# A nanobody against a bacterial plasmid stabilization protein

The surface this nanobody covers on its target, a bacterial plasmid stabilization protein, runs along the N-terminal strand and takes in parts of the neighboring helices and an acidic loop. No experiments stand behind any of this: structures and outcomes alike are computed.

Target sequence: MRVLIFDKSFRRALKRCCKNRPKLQAKVLETLSQLEIDPFSPILKAHKLQGELQGLWSCSVEYDFRIVFYFQKLEDEEEEAIVLVDVDTHDEVY

Starting nanobody: QVQLVESGGGLVQAEGSLRLSCLVSGDDTFGFSTGWYRQAPGKQREFVARIGFSGGKEYADSVRGRFTISKDNSKKTLYLQMGSLQPEDTAVYYCRLYLDGVYWGQGTQVTVSS

Predicted starting complex, target first:
């Protein structure tokens, strides 16, 4: 089981994107639980980002909605922690 | 400001039991994951138990079946119920909190006499 670290940027993004969206918030929390168990589970579709976002990873919450994170070695931990940075929706339908 | 205060340590005879508590103070505890670590004299600090974000529990092999981790979110308190204690469990026990970073308590001494 991996440790999740909730960076302040992620917490702000979660509040913004999930305000008045309880179903979306529930899916985000479920995805976080899956990240904790195994970030490389096929259901997450986790992959490395490139370019300016090199060093970051993305995983799927649902279509066109993702969590951005990176791995960090913590003192006294065998496995790297998952540092949650952003949660993003690119819904271009108004 | 996040602060962690451990309590419940002390001297106990082998095969005895103790319950450690860790009170978390601070306003923002979203994503509250937490665990217990211990450090015996002359040894490196080692993992004991953890509760993850989703409530999943993990134990070191040396304590599995003897120790139980739990938390009470309404009281902002982490617990470690320690049973069947042995002299090798003698250590300073620390709670560790995972929020927007990593936080440590100051520790509570547990001494198990034979």
């Amino acid at each position: 089981m991996r440790v999740l670290i909730f960076d302040k940027s992620f917490r702000r993004a979660l509040k913004r994107c999930c305000k008045n969206r309880p179903k979306l918030q529930a899916k985000v929390l479920e995805t976080l639980s899956q990240l904790e168990i195994d970030p490389f589970s096929p259901i997450l579709k986790a992959h490395k980002l490139q370019g300016e976002l090199q060093g970051l990873w993305s995983c799927s919450v649902e279509y066109d909605f993702r969590i951005v994170f990176y791995f960090q070695k913590l003192e006294d931990e065998e496995e790297e922690a998952i540092v949650l940075v952003d949660v993003d929706t690119h819904d271009e339908v108004y | 400001q996040v602060q962690l205060v451990e309590s419940g340590g002390g001297l106990v005879q082998a095969e005895g039991s103790l319950r450690l508590s860790c009170l978390v103070s601070g306003d923002d505890t979203f994503g509250f994951s937490t665990g217990w670590y211990r450090q015996a004299p002359g040894k490196q600090r080692e993992f004991v138990a953890r509760i993850g974000f989703s409530g999943g529990k993990e134990y070191a092999d040396s304590v599995r079946g003897r120790f139980t981790i739990s938390k009470d979110n309404s009281k902002k308190t982490l617990y470690l119920q320690m049973g069947s204690l042995q002299p090798e469990d003698t250590a300073v026990y620390y709670c560790r909190l995972y929020l927007d970073g990593v936080y440590w308590g100051q520790g509570t001494q547990v001494t198990v006499s034979s």

Residues are numbered sequentially along each chain, without an antibody numbering scheme. At the start, the binder's CDR1 reaches target F6 and R11, and CDR2 lies against target L4, F6, L32 and E36. CDR3 follows the strand and, with the framework, meets the target's L74 to E77 loop.

Each round makes changes to the binder and is compared with the best design so far. Changes carry forward only when the variant improves on that design.

## The strand and its surroundings

Q: What does Y98F + L99S, in CDR3, do to the starting design?

A: The modelled interaction gets stronger, and both changes are kept. F98 still rests on target V3 and L74 but gives up tyrosine's hydrogen bond to E77 and its packing on I5 and E77. Binder residue 99 bonds to target F6 backbone to backbone, which serine also manages. Binder Y37 gains packing on target E77, and binder R45 a salt bridge to target D76. These may offset the losses, though neither change is tested alone.

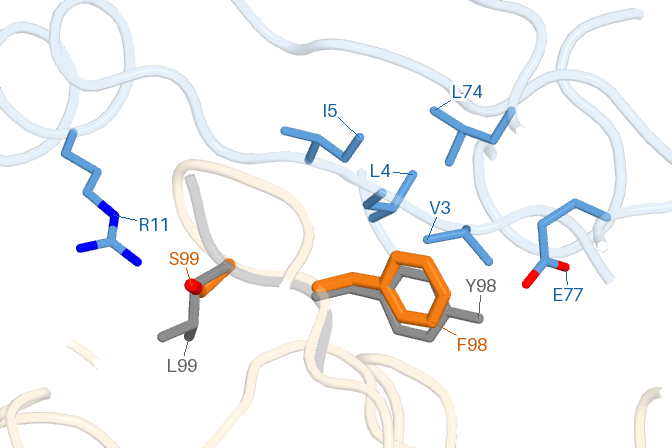
Y98F + L99S near target V3, I5, L74 and E77, with old side chains gray, new ones orange and target residues blue. Throughout, dashed lines are the polar contacts of just the one model drawn; only those that persist from model to model count as bonds in the text.

Q: How does F32H + G52F + F98Y compare?

A: It is predicted to be tolerated, without a gain, so it is not kept. H32 touches target F6 as phenylalanine did, F52 covers target M1, R2, V3 and E36, and Y98 recovers the bond to E77. Binder D100 pairs with target K8, but binder Y37 and S54 lose some packing. Gains and losses may cancel.

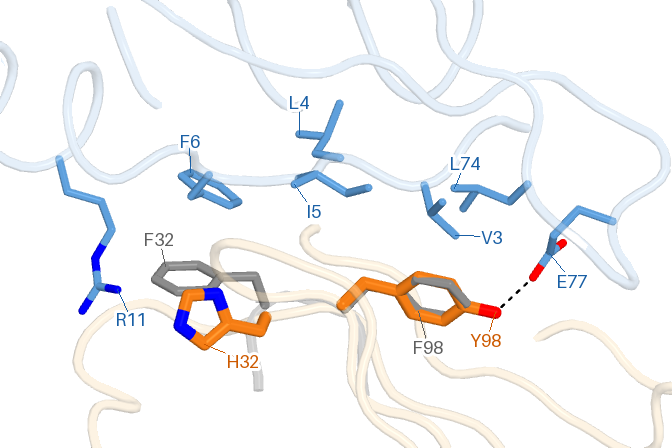
F98Y and F32H with target V3, F6, R11, L74 and E77.

Q: What comes of F32E + E58Q?

A: Predicted binding stays about level. E32 keeps the contact with target F6 and adds a salt bridge to R11, while Q58 settles against target M1. An exposed ion pair competes with water, which may be why it brings so little.

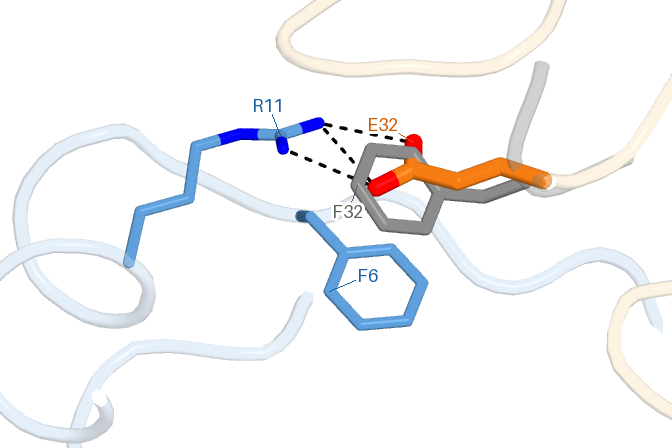
F32E beside target F6 and R11.

## The hydrophobic patch beneath CDR2

Q: What is the effect of F53D + F98L + S99G?

A: It is predicted to be severely damaging, and no reliable complex emerges. Binder F53 had lain on target L4, F6 and L32, a nonpolar patch poorly suited to a carboxylate. That is a plausible cause, but the ring at binder 98 goes too, and glycine may loosen CDR3.

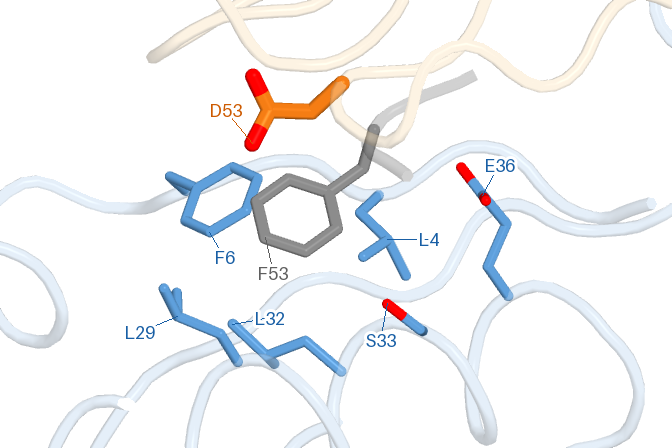
F53D laid onto the earlier design's pose, near target L4, F6, L32 and E36.

Q: How does the binder fare with F53L + F98M?

A: It is predicted to bind far worse. L53 reaches target L32 but no longer L4 or F6, and M98 trades target L74 for I5. Neighboring binder S54 loses its packing on target S33 and its backbone bond to E36. Both new side chains are hydrophobic, so the size and flatness of one or both rings probably matter.

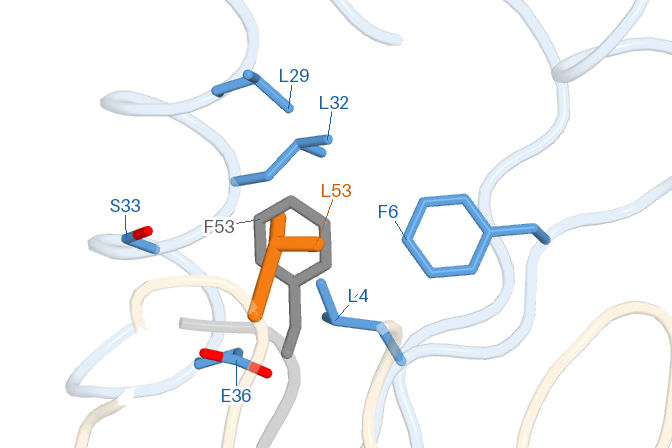
F53L among target L4, F6, L32 and E36.

Q: What follows from G52S + S54M?

A: The modelled interaction weakens. S52 only grazes target M1 and E36, much like glycine. M54 keeps the packing on target S33 but loses serine's side-chain and backbone hydrogen bonds to E36. Methionine has no hydroxyl to offer that carboxylate, making it the likelier cause.

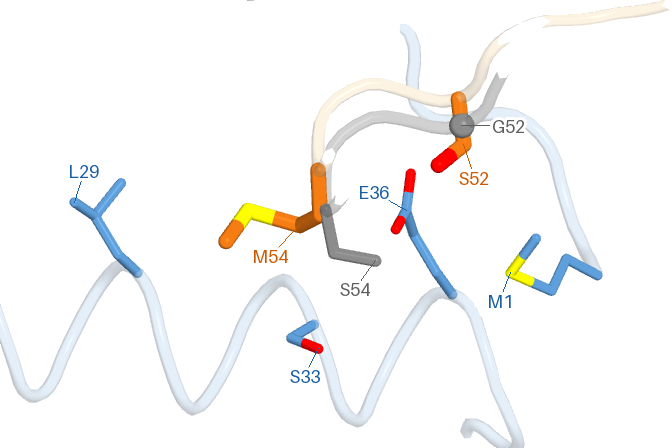
S54M and G52S near target M1, S33 and E36.

Q: Where does F53Q + G101S leave the design?

A: This pair is expected to hurt. Q53 still touches target F6 and L32 and adds hydrogen bonds to S33 and the L29 backbone. However, it lets go of target L4, and binder S54 loses its backbone bond to E36. S101, like glycine, only brushes target I5. Polar bonds seem a poor exchange for the ring.

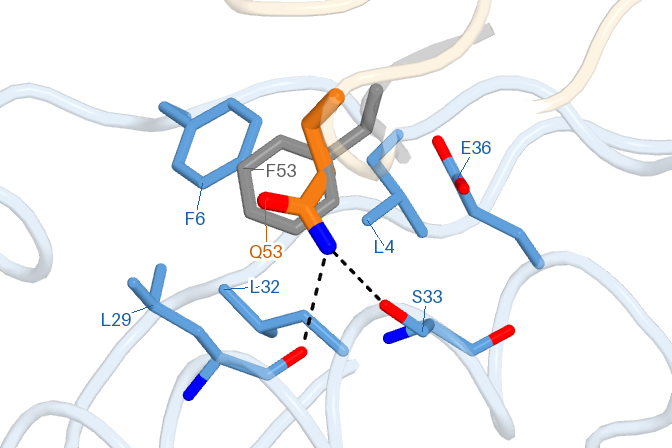
F53Q with target L4, F6, L29, L32 and S33.

Q: What happens with F32H + F53S?

A: Predicted binding falls sharply, and the binder cannot be placed with confidence. F32H was part of a tolerated variant earlier, so suspicion falls on F53S. Serine is too short to cover target L4, F6 and L32.

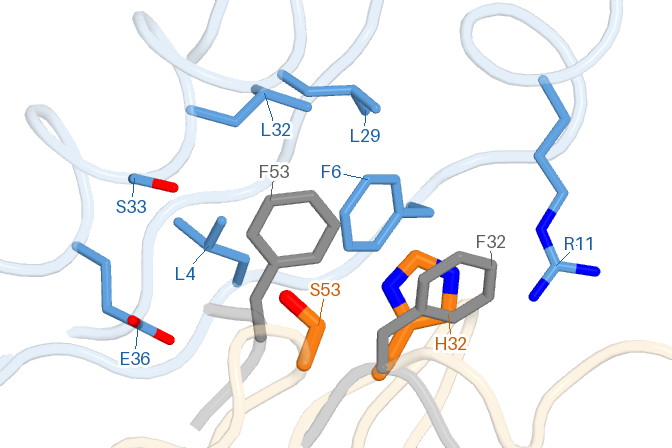
F53S and F32H laid onto the earlier design's pose, near target L4, F6, R11 and L32.

## CDR1 and CDR3 along the strand

Q: What does S33D + S99G do?

A: The variant is predicted to bind worse. Binder S33 had hardly any contact, whereas D33 packs on target V3 and bonds to the L4 backbone. It also brings a negative charge close to target E36, and repulsion may outweigh those gains. G99 keeps the backbone bond to target F6, though its flexibility could carry a cost.

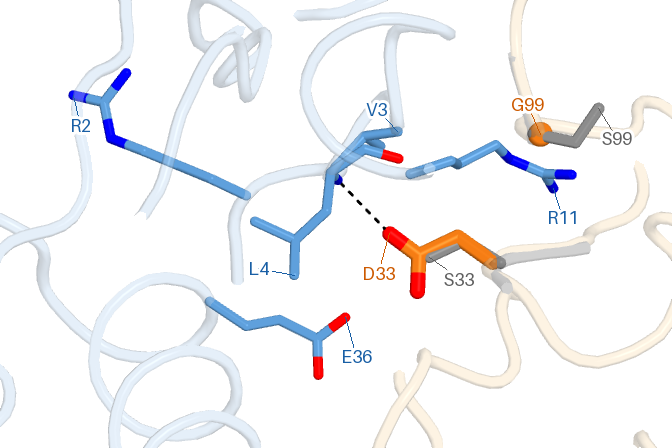
S33D and S99G near target V3, L4 and E36.

Q: How does F32W + D100L turn out?

A: The modelled interaction gets weaker. W32 loses the contact with target F6, perhaps because it is too bulky. L100 packs on target K8 and R11, which aspartate only skimmed, but cannot complement their positive charge. Binder F30 gains packing on target L14 and L29, apparently too little to compensate.

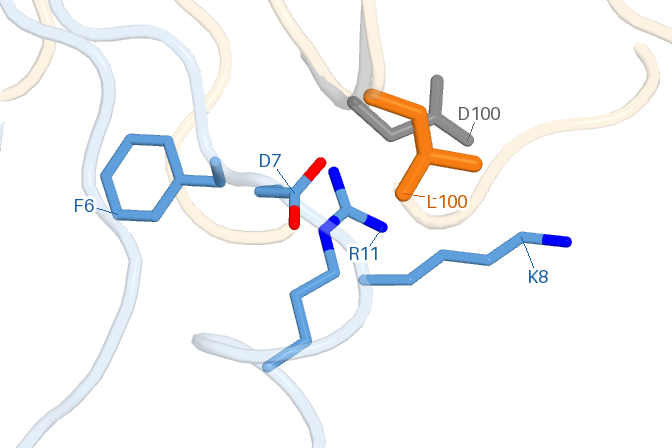
D100L beside target K8 and R11.

Q: What is the result of F32V + E58Y + S99M?

A: These changes are predicted to be damaging together. V32 still touches target F6, Y58 gains packing on target M1, and M99 retains the backbone bond to F6. Binder S54 slips off target S33, but that also happened in a tolerated variant, so the contacts leave this result unexplained.

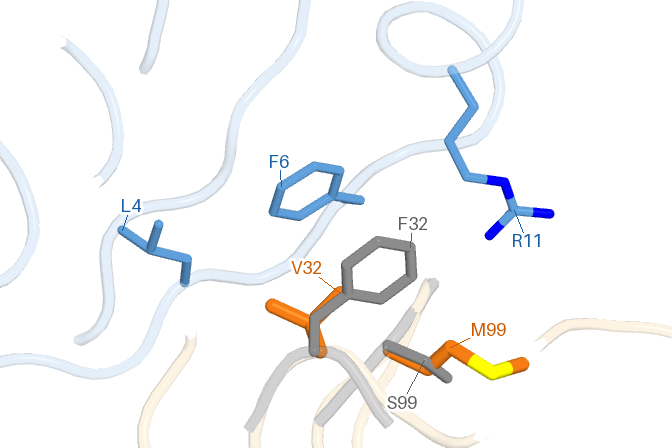
S99M and F32V with target L4, F6 and R11.

## Around the target's N-terminal residues

Q: How does F53Y + G101T measure up?

A: It is predicted to be tolerated, and the best design so far stands. Y53 preserves the packing on target L4, F6 and L32 and extends it to S33, while T101 remains at the fringe of target I5. Keeping a six-membered aromatic ring appears to keep the patch covered.

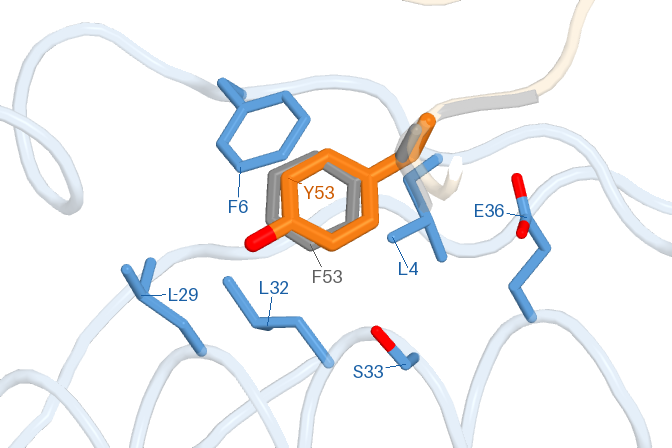
F53Y among target L4, F6, L32 and S33.

Q: What about F53E + F98W?

A: The pair is expected to hurt badly, and the model finds no dependable binding mode. Glutamate would put a charge on the nonpolar patch near target E36, while tryptophan may crowd the space phenylalanine filled by target V3 and L74. Either could be responsible.

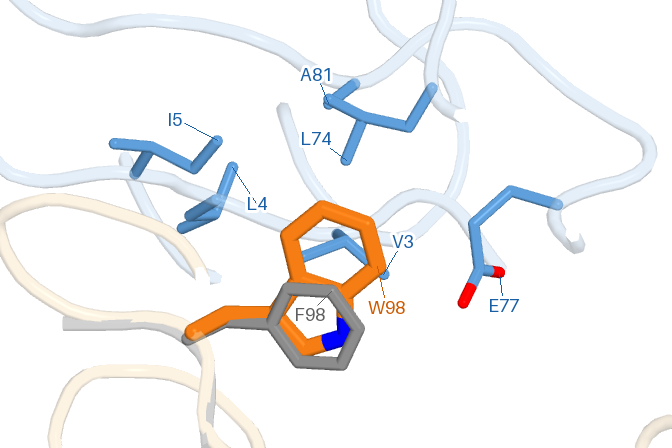
F98W laid onto the earlier design's pose, near target V3, I5, L74 and E77.

Q: What does F32H + G52Y + G56S bring?

A: It is predicted to be advantageous and becomes the best design so far. Y52 spreads over target M1, R2, V3 and E36, where glycine offered almost nothing. S56 adds packing on M1, and H32 stays on target F6. Better coverage of the N-terminus may explain the gain. Yet F52 made the same contacts in a variant that only broke even, so the ring alone cannot take the credit.

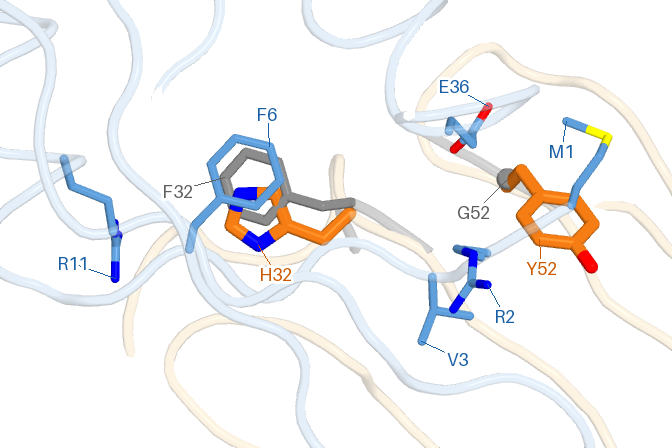
G52Y and F32H with target M1, R2, V3, F6 and E36.

## The interface's charged flanks and the binder's loops

Q: What is the effect of R96Y + S99W on this design?

A: The modelled interaction becomes much weaker. Binder R96 had formed a salt bridge with target E77 and a hydrogen bond to the E75 backbone, whereas Y96 holds no lasting contact. W99 keeps the backbone bond to target F6 and adds packing on R11. Losing the positive partner for the acidic loop is the likelier cause, though tryptophan's bulk may contribute.

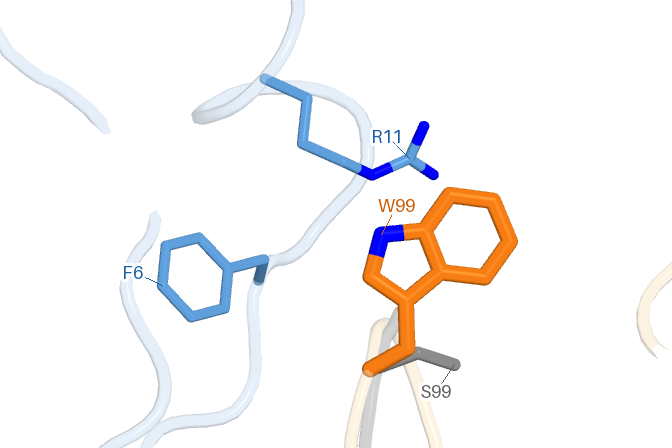
S99W beside target F6 and R11.

Q: How does Y52H + D100V fare?

A: Binding is predicted to worsen. The smaller H52 keeps target M1 and E36 but no longer reaches R2 and V3. V100 packs on target K8 as aspartate did, without the complementary charge. Binder S99 also loses its backbone bond to target F6, so either loop may be at fault.

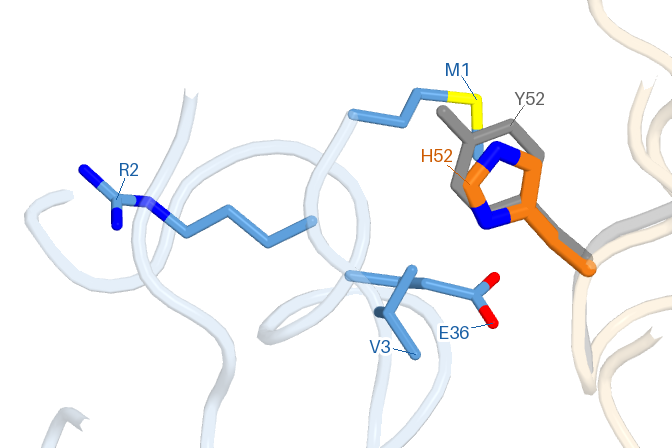
Y52H near target M1, R2, V3 and E36.

Q: What results from F53M + R96N?

A: The prediction is far worse binding, with no trustworthy placement on the target. Methionine lacks the flat face that covered target L4, F6 and L32, and asparagine is short and cannot form the salt bridge to target E77. Their shares of the loss cannot be separated.

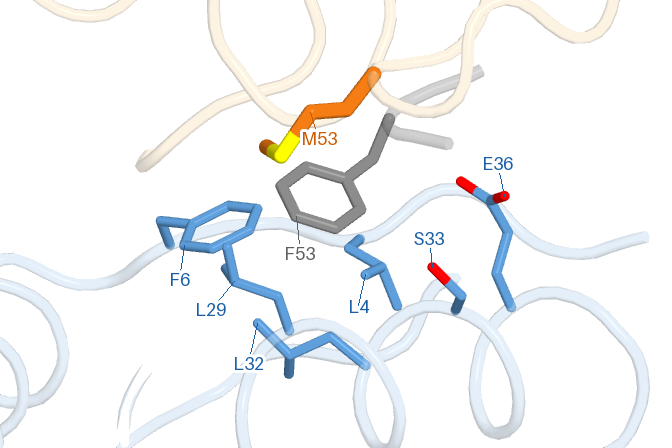
F53M laid onto the earlier design's pose, near target L4, F6 and L32.

Q: What does D28T + F53S do?

A: It is predicted to be highly damaging, and the model cannot settle on a complex. T28 lacks the charge that paired aspartate with target R11. F53S also appeared in an earlier steep loss with a different partner, which points again to the uncovered hydrophobic patch.

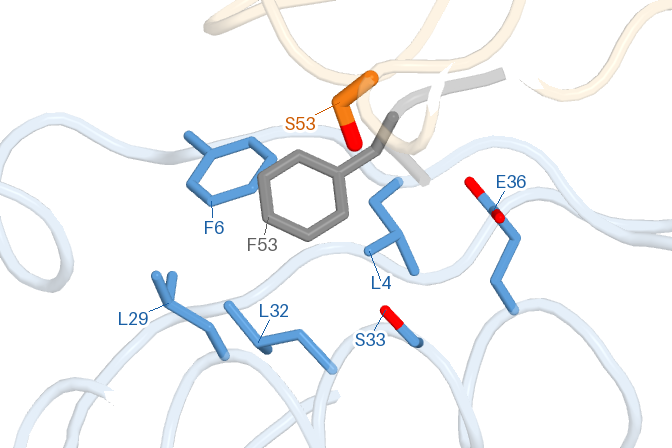
F53S laid onto the earlier design's pose, among target L4, F6, L29 and L32.

Q: What comes of T29I + F30E, in CDR1?

A: This pair is expected to help, and both changes are kept. Neither position touches the target consistently before or after, so contacts do not explain the gain. A shift in the loop's shape or charge is possible.

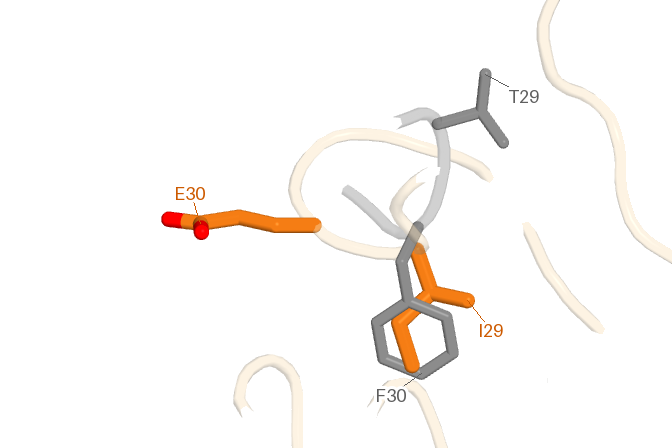
T29I and F30E, with the old binder laid onto the new pose and no target residue close enough to be drawn.

## The whole interface

The best design overall carries T29I + F30E + F32H + G52Y + G56S + Y98F + L99S. It is predicted to bind far better than the starting nanobody, and its interface is modelled with confidence.

Final nanobody: QVQLVESGGGLVQAEGSLRLSCLVSGDDIEGHSTGWYRQAPGKQREFVARIYFSGSKEYADSVRGRFTISKDNSKKTLYLQMGSLQPEDTAVYYCRLFSDGVYWGQGTQVTVSS

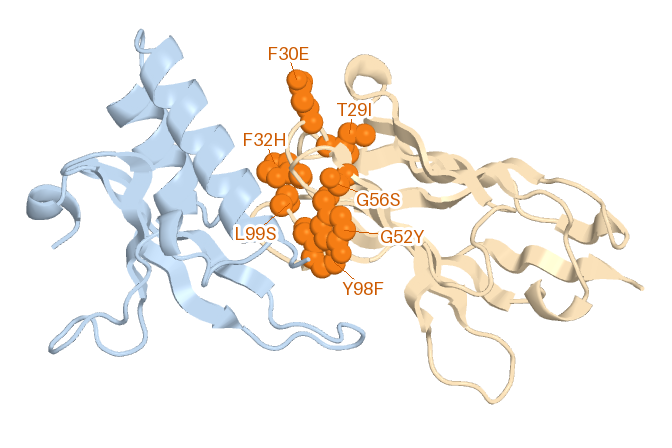
The final complex, with the target pale blue, the binder pale orange and side chains that differ from the start as orange spheres.

The predictions favor, above all, phenylalanine or tyrosine at binder 53, covering target L4, F6 and L32. Every variant with an aliphatic, polar or acidic residue there is predicted to bind worse, although each also carried other changes. They also favor tyrosine at binder 52 with serine at 56 over the target's N-terminus, and phenylalanine at binder 98 against target V3 and L74.

The preferred polar contacts surround this core. Binder S54 hydrogen-bonds to target E36, and S99 pairs with the backbone of target F6. Binder R45, R50 and R96 meet target D76 and E77, helped by binder Y37. On the basic side, binder D100 pairs with target K8, while binder D27 and H32 engage target R11 in the final model.

The predictions argue against losing the ring at binder 53, the arginine at 96 or the hydroxyl at 54. More tentatively, they disfavor an acid at binder 33 near target E36, tryptophan at binder 32, and a hydrophobic residue at binder 100, which faces positive charges.